A proline on an exposed strand marks this site on the glycine cleavage system H protein of Cutibacterium. Leucines lie beside it, forming a small hydrophobic patch bordered by a glycine-containing turn and a run of acidic residues.

The target sequence is: MTEIPDDVLCTSDHLWIRPGNGDRVRVGVTSALLDQFGPVESLSLPDDGEEIVAGDTCGDLEFSSRSWEFVSPFAGEVVSVNQSVDTDLLEADPWGDGWLFDVRLSDPEELNELLDPDEYLASMGE

The starting design, an 88-residue minibinder, is: SSEEEARRIYERIRDELLKAAGELSISDLNKLVAELAIENGARSPEVVENIAGLLYADLGVSEDSLRFAVRMMQAAKKFKKIKEELEQ

Computed backbone of the complex, before any changes:
């Protein structure tokens, strides 16, 4: 229960979003997704400089049992992609060093619709 | 103004909020902000948002950060949820 950081927002698609300085956010996947489907076999991330549109797929993970696509909750530009992340790092530290990419948001008010940790946990228990 | 009202209310509840900040998660702290604000007469999410701004500035969160803005918005969201529950 203490594994969800205090400083993130989440989506129902199991992304976490950490607001940073300026208009930037860091994006990763929750440990709950990894606990549910097991080890990740491969991951597909957006390119540095890519434009992201709210509602579009912005990456995916391949598990042995299925693929899991991430839908972006916001619009923006990818400004950094974690060059160190692989499946081992993602499993070892999904909330920290296993981050995926950073986005400069077009409209920071879009974050208002995301879930805080309490709301995310409740959404999974329903 | 909502800013003036927020400052007045915050002066009444500041010590309780600062003490709680060391013990609560951010989500629970935002809920406490909303609860104490309502008890002290806040009637709009804008007042609660401004109270949260005063709190997080006192706690050292940079006012220029997206993190600061998100915390203010989340406190206002807690207020809206509490008011909805009271109206049912």
């Amino acid at each position: 229960m203490t594994e969800i950081p205090d400083d993130v927002l989440c989506t129902s698609d199991h992304l976490w979003i950490r607001p940073g300085n300026g208009d930037r956010v860091r994006v990763g996947v929750t440990s709950a997704l990894l606990d549910q489907f097991g080890p990740v076999e491969s991951l597909s991330l957006p390119d540095d400089g890519e434009e992201i549109v709210a509602g579009d797929t912005c990456g995916d993970l391949e598990f042995s049992s299925r693929s899991w696509e991430f839908v972006s909750p916001f619009a923006g530009e990818v400004v950094s992609v974690n060059q160190s992340v692989d499946t081992d790092l993602l499993e070892a530290d999904p909330w920290g060093d296993g981050w995926l990419f950073d986005v400069r948001l077009s409209d920071p008010e879009e974050l208002n619709e995301l879930l805080d940790p309490d709301e995310y946990l409740a959404s999974m228990g329903e | 103004s909502s800013e003036e009202e927020a400052r007045r209310i915050y002066e009444r509840i500041r010590d309780e909020l600062l003490k709680a900040a060391g013990e609560l998660s951010i989500s629970d702290l935002n809920k406490l902000v909303a609860e104490l604000a309502i008890e002290n007469g806040a009637r709009s999410p804008e007042v609660v948002e401004n109270i949260a701004g005063l709190l997080y500035a006192d706690l050292g969160v940079s006012e220029d950060s997206l993190r600061f803005a998100v915390r203010m918005m989340q406190a206002a969201k807690k207020f809206k949820k509490i008011k909805e529950e009271l109206e049912q």

All structures and binding outcomes here are computed rather than measured, and may be mistaken.

The binder's fourth helix lays Leu66 and Val70 across the patch formed by target Leu9, Pro19, Pro108 and Leu111. Further along that helix, Lys77 and Lys78 pair with target Glu119 and Asp116. The second helix meets target Asp6, Asp116 and Asp118. Each variant is made from the running best, initially this design, and compared with it.

The first variant, A69L, replaces a fourth-helix alanine that has no lasting contact with the target. With this mutation, the binder is predicted to bind more avidly. Leu69 only grazes target Pro108, so the contacts explain little, though it may extend the hydrophobic face at its edge. A69L is carried forward.

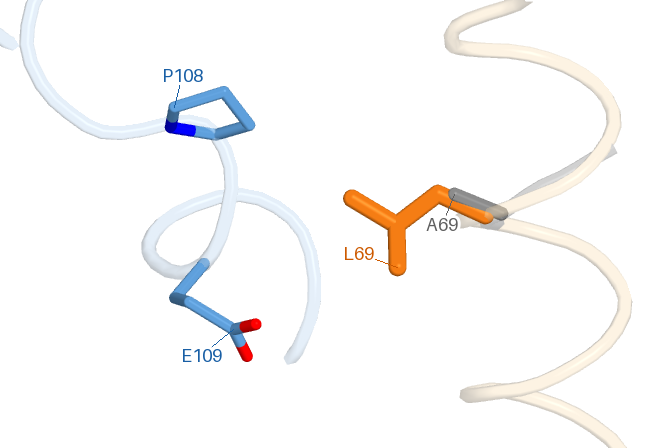
A69L is shown with the old side chain in gray, the new one in orange, and target Pro108 and Glu109 in blue. Throughout, dashed lines are the polar contacts of just the one model drawn; the discussion ignores those that don't recur across predictions.

L66W+M73Y puts two aromatics on the fourth helix. Binder Leu66 lies against target Asp23, Arg24, Leu105 and Pro108, with backbone hydrogen bonds to Gly20 and Gly22, while binder Met73 touches target Glu109 and Asn112. The predicted outcome against the running best is a large loss. The complex cannot be modelled reliably. Tryptophan may be too bulky for the leucine's place, but either mutation could be responsible.

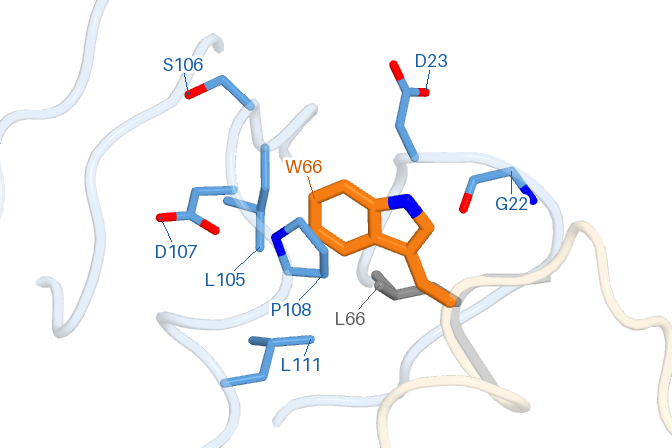
L66W is shown among target residues including Gly22, Asp23, Leu105, Pro108 and Leu111.

L66W+K78Y combines the same replacement of Leu66 with removal of the lysine that forms a salt bridge to target Asp116. Adding this pair is expected to make binding much weaker. Again no dependable arrangement emerges. Suspicion falls on the shared tryptophan, but it is not tested alone, and losing the lysine's charge could be costly in itself.

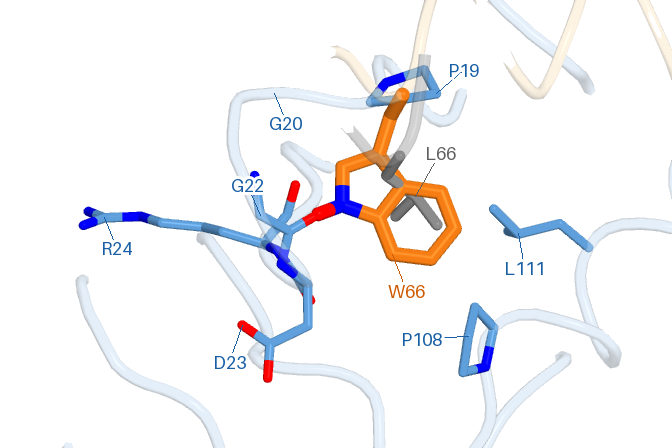
L66W is shown near target Pro19, Gly20, Asp23, Arg24, Pro108 and Leu111.

S27N alters a second-helix serine that hydrogen bonds to target Asp116 and Asp118. As modelled, the binder may well hold the target less avidly. Asn27 keeps only the bond to Asp118, and small adjustments elsewhere do not compensate. A short hydroxyl probably fits between these carboxylates better than a longer amide does.

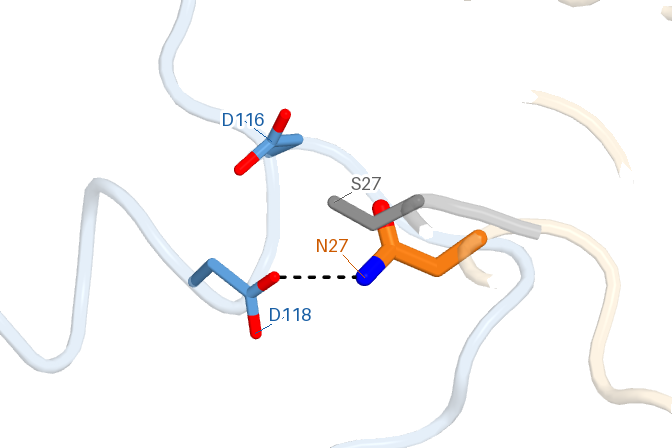
S27N is shown with target Asp116 and Asp118.

K78I exchanges the lysine paired with target Asp116 for a branched hydrophobic residue. Relative to the running best, the computed outcome is a loss. Ile78 finds no stable partner, and binder Ser27 gives up its bonds to target Asp116 and Asp118 for a backbone bond to Asp6. The salt bridge may therefore help position the second helix as well.

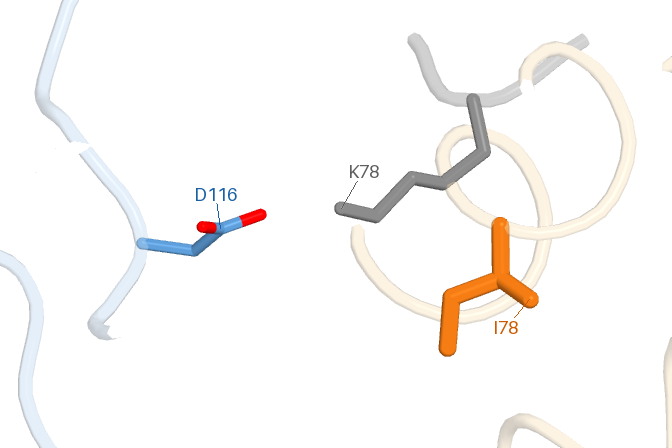
K78I is shown beside target Asp116.

S25R changes a loop serine, just ahead of the second helix, that brushes target Asp6. Adding it should leave predicted binding about the same. Arg25 rests against Asp6 and hydrogen bonds to the backbone of target Ile4, but these contacts may only repay the cost of ordering a long, exposed side chain. The serine stays.

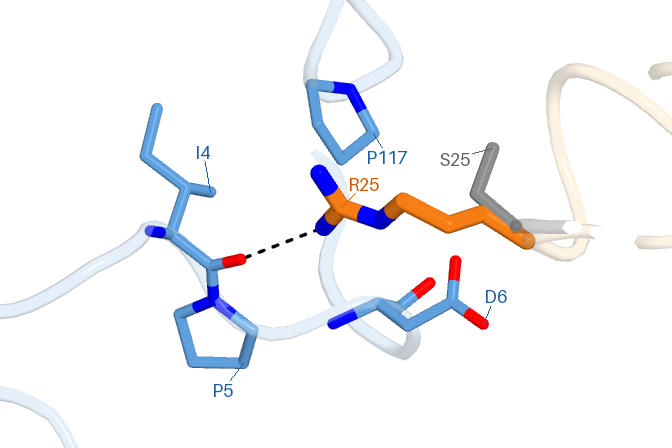
S25R is shown with target Ile4, Pro5, Asp6 and Pro117.

K83I replaces a lysine late in the fourth helix that makes no sustained contact with the target. With it, the binder is expected to bind much as before. Isoleucine makes none either, presumably because the position lies outside the interface, and the mutation is not kept.

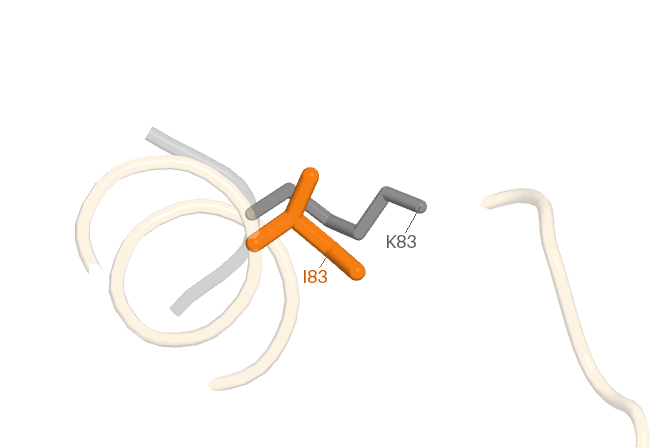
K83I is shown with no target residue near enough to be drawn.

S65Q lengthens the residue at the start of the fourth helix, where serine touches target Asn21. The predicted outcome, set against the running best, is a large loss. The binder can no longer be placed with confidence, so there are no trustworthy contacts to explain it.

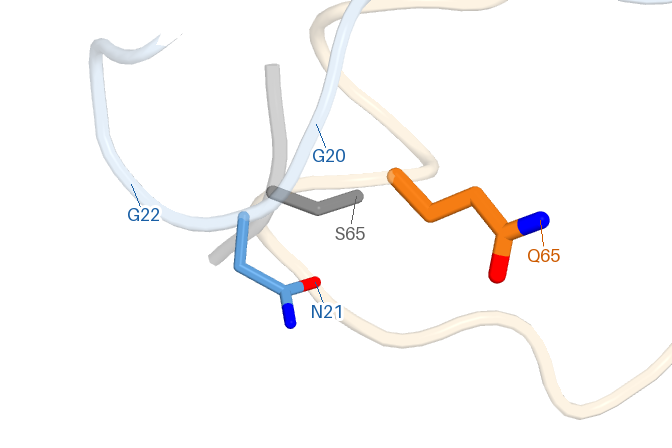
S65Q is laid onto the earlier design's pose, beside target Gly20, Asn21 and Gly22.

D64G+K77S removes a loop aspartate that skims target Gly22, together with a fourth-helix lysine that pairs with target Glu119 and hydrogen bonds to the backbone of Asn112 and Leu114. These mutations are predicted to weaken binding. The resulting pose is uncertain. Serine is probably too short to replace the lysine's contacts, but glycine could also loosen the loop, and the effects cannot be separated.

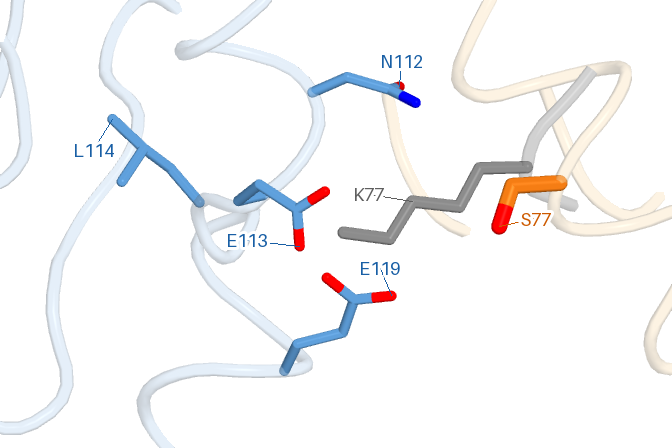
K77S is shown with target Asn112, Glu113, Leu114 and Glu119.

S65W returns to the serine beside target Asn21. With tryptophan here, the modelled binder may well bind more avidly. Trp65 leans against target Pro108, binder Arg67 gains a hydrogen bond to the backbone of target Pro19, and binder Leu66 loses its backbone bonds to target Gly20 and Gly22. Aromatic rings sit well against proline, which may be why tryptophan helps where the polar, flexible glutamine does not. S65W joins A69L in the running best.

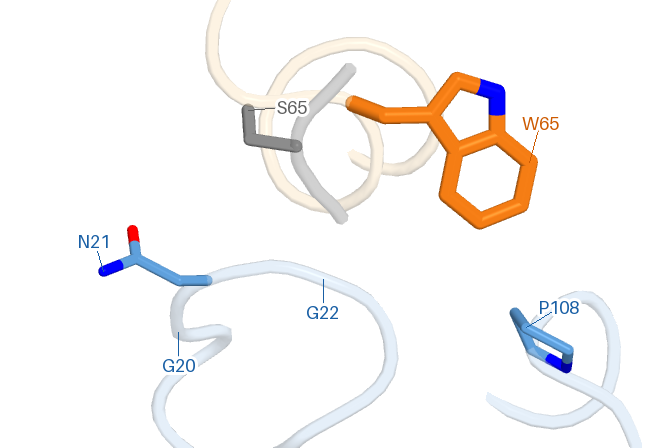
S65W is shown with target Gly20, Asn21, Gly22 and Pro108.

D28K reverses the charge of a second-helix aspartate lying close to target Asp118. Compared with the running best, the computed outcome is a gain. Lys28 forms a salt bridge with Asp118, binder Ser27 settles against target Asp116 and Asp118, and binder Lys78 now also reaches target Glu119. Turning repulsion into attraction probably draws this whole edge of the binder closer. D28K is kept.

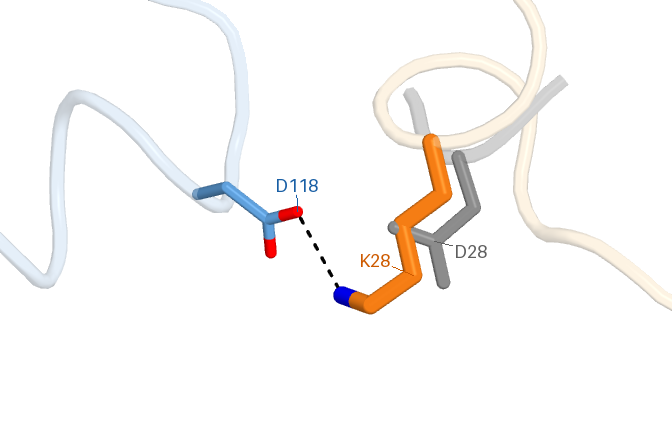
D28K is shown beside target Asp118.

S25K+S27K brings two more lysines to that region. Binder Ser25 makes only glancing contact with target Asp6 and Asp118, whereas Ser27 is tucked against Asp116 and Asp118 and hydrogen bonded to both. Adding the pair should make predicted binding far weaker. No reliable pose results. The earlier single mutations make loss of Ser27 the likelier cause, though this variant does not isolate it. Extra positive charge does not seem sufficient, even on an acidic surface.

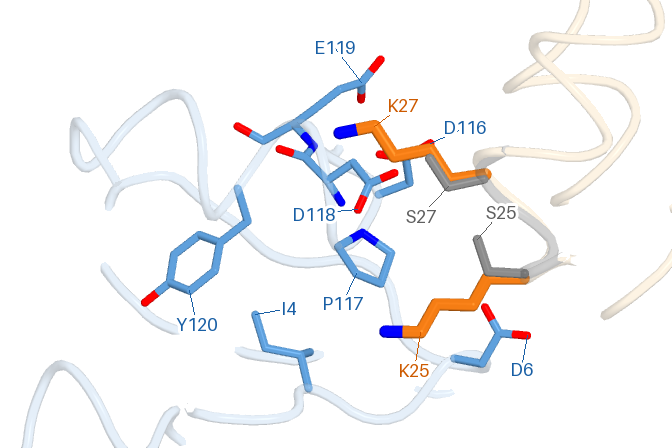
S25K+S27K is laid onto the earlier design's pose, near target residues including Asp6, Asp116, Asp118 and Glu119.

S27Y changes only the serine held between target Asp116 and Asp118, moving its hydroxyl to the end of a ring. With it, the binder is predicted to bind far less avidly. Tyr27 lies across target Asp116, Pro117 and Asp118 without the serine's hydrogen bonds. The salt bridges from binder Lys28 to target Asp118 and from binder Lys78 to target Glu119 also disappear, suggesting that the ring wedges the surfaces apart.

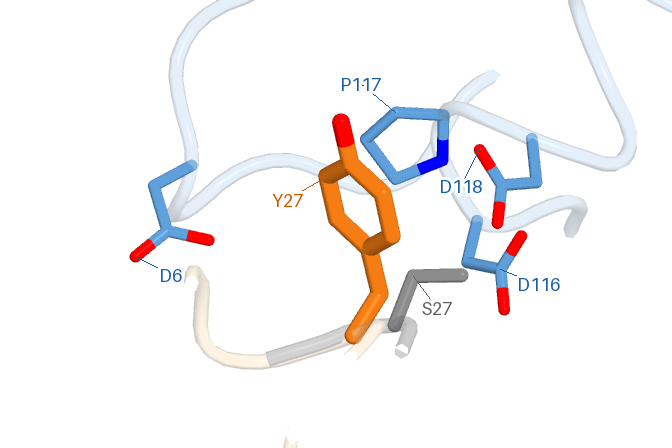
S27Y is shown with target Asp6, Asp116, Pro117 and Asp118.

R67E reverses the charge of a fourth-helix arginine that touches target Gly20 and bonds to the backbone of Pro19. The predicted outcome against the running best is a wash. Glu67 scarcely reaches Pro19, while binder Leu66 regains contact with target Leu111. Either the arginine contributes little or these changes offset each other. The running best is unchanged.

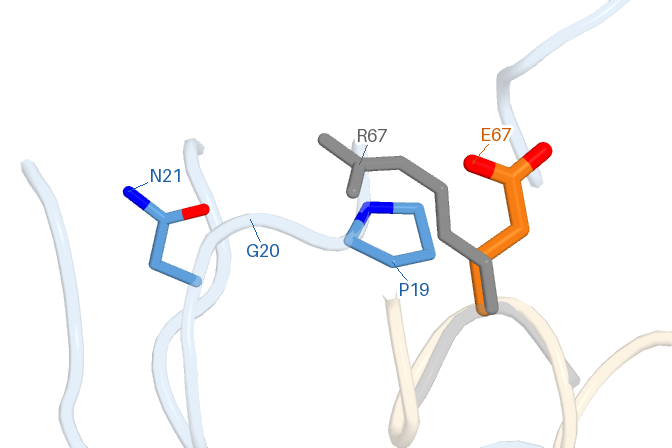
R67E is shown with target Pro19, Gly20 and Asn21.

K78I comes up again, now in a design where the lysine pairs with both Asp116 and Glu119 of the target. Adding it is expected to make binding much weaker. This time the complex has no well-defined arrangement. The penalty is greater than before, plausibly because the lysine now carries more of the interface.

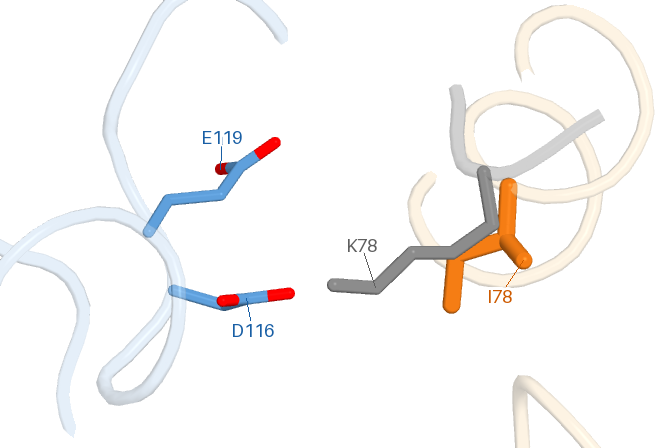
K78I is shown with target Asp116 and Glu119.

V70W enlarges a fourth-helix valine seated against target Leu9 and Leu111. With this mutation, the binder is computed to bind much less avidly. Its placement on the target becomes uncertain. The patch is hydrophobic, but the helix probably lies too close here to leave room for an indole.

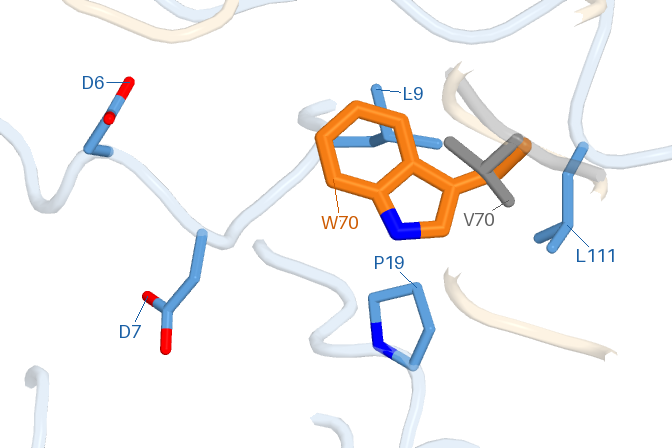
V70W is shown with target Asp6, Asp7, Leu9, Pro19 and Leu111.

R67P+M73R changes the arginine that contacts target Pro19 and Gly20, and the methionine lying against target Glu109 and Asn112. With the running best as the reference, the predicted outcome is a gain. Pro67 fits against Pro19 and Gly20, and Arg73 forms a salt bridge to Glu109 while still touching Asn112. Binder Asp64 now meets target Gly20 and Asn21, and target Leu111 trades contact with binder Val70 for Leu66. The new charge pair may help, and proline is often tolerated in a helix's first turn, but neither mutation can take sole credit. Both are carried forward.

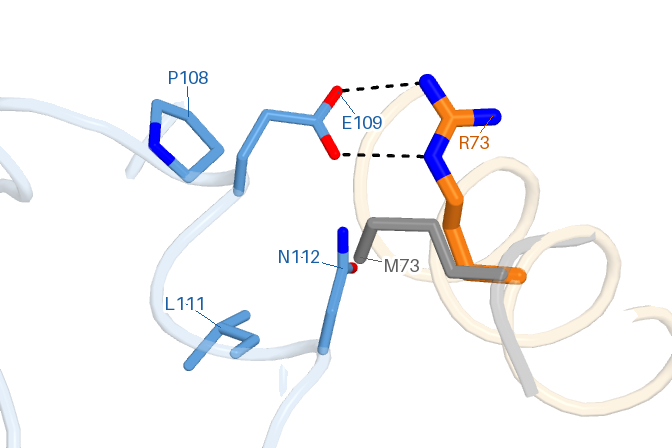
M73R is shown with target Pro108, Glu109, Leu111 and Asn112.

L66M substitutes an unbranched chain for the leucine nestled among target Pro19, Asp23, Pro108 and Leu111. Adding it should make modelled binding far weaker. Met66 keeps most of those neighbours but touches target Arg24 instead of Leu111, and binder Asp64 loses contact with target Gly20. Leucine's branched shape may fill the hollow better, although such modest contact changes hardly account for the size of the loss. Leucine stays.

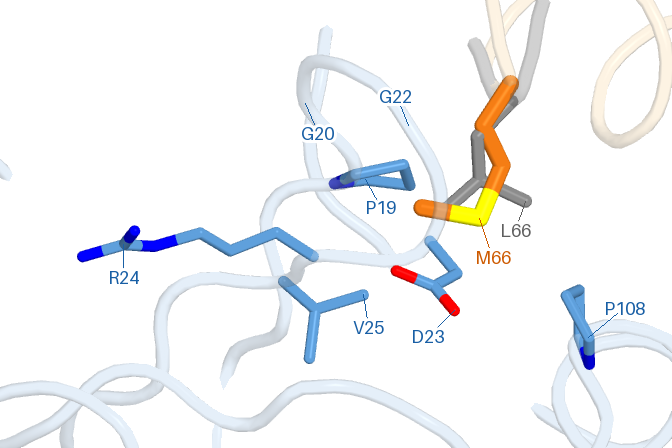
L66M is shown among target residues including Pro19, Gly20, Asp23, Arg24 and Pro108.

The best design overall carries D28K+S65W+R67P+A69L+M73R. It is predicted to bind far better than the start, and its interface is modelled with confidence.

Its sequence is: SSEEEARRIYERIRDELLKAAGELSISKLNKLVAELAIENGARSPEVVENIAGLLYADLGVSEDWLPFLVRMRQAAKKFKKIKEELEQ

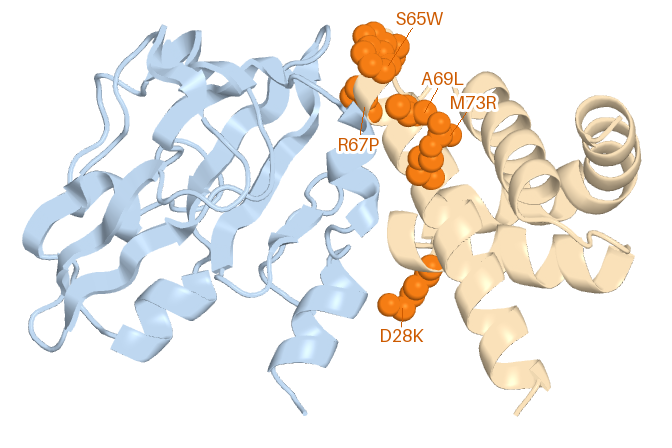
The final complex is shown with the target in pale blue, the binder in pale orange, and side chains that differ from the start as orange spheres.

For this target, the predictions favor a closely fitted hydrophobic centre, with binder Leu66 and Val70 covering target Leu9, Pro19, Pro108 and Leu111. Added bulk is better placed at the rim, as tryptophan at binder position 65 and leucine at 69, both near target Pro108. Binder Pro67, against target Pro19, and Arg73, facing target Glu109, are favored as a pair.

Along the acidic edge, they favor positive charges that reach a particular carboxylate: binder Lys28 for target Asp118, and binder Lys78 for target Asp116 and Glu119. Binder Lys77 probably belongs with them, though it is never changed alone. Among these long side chains, binder position 27 does best as a small serine that can hydrogen bond to both aspartates.

The changes to avoid are larger residues at binder position 27, a negative charge at 28, glutamine at 65, methionine and probably tryptophan at 66, tryptophan at 70, and loss of the charge at 78. The single substitutions at 25 and 83, and charge reversal at 67, make little predicted difference.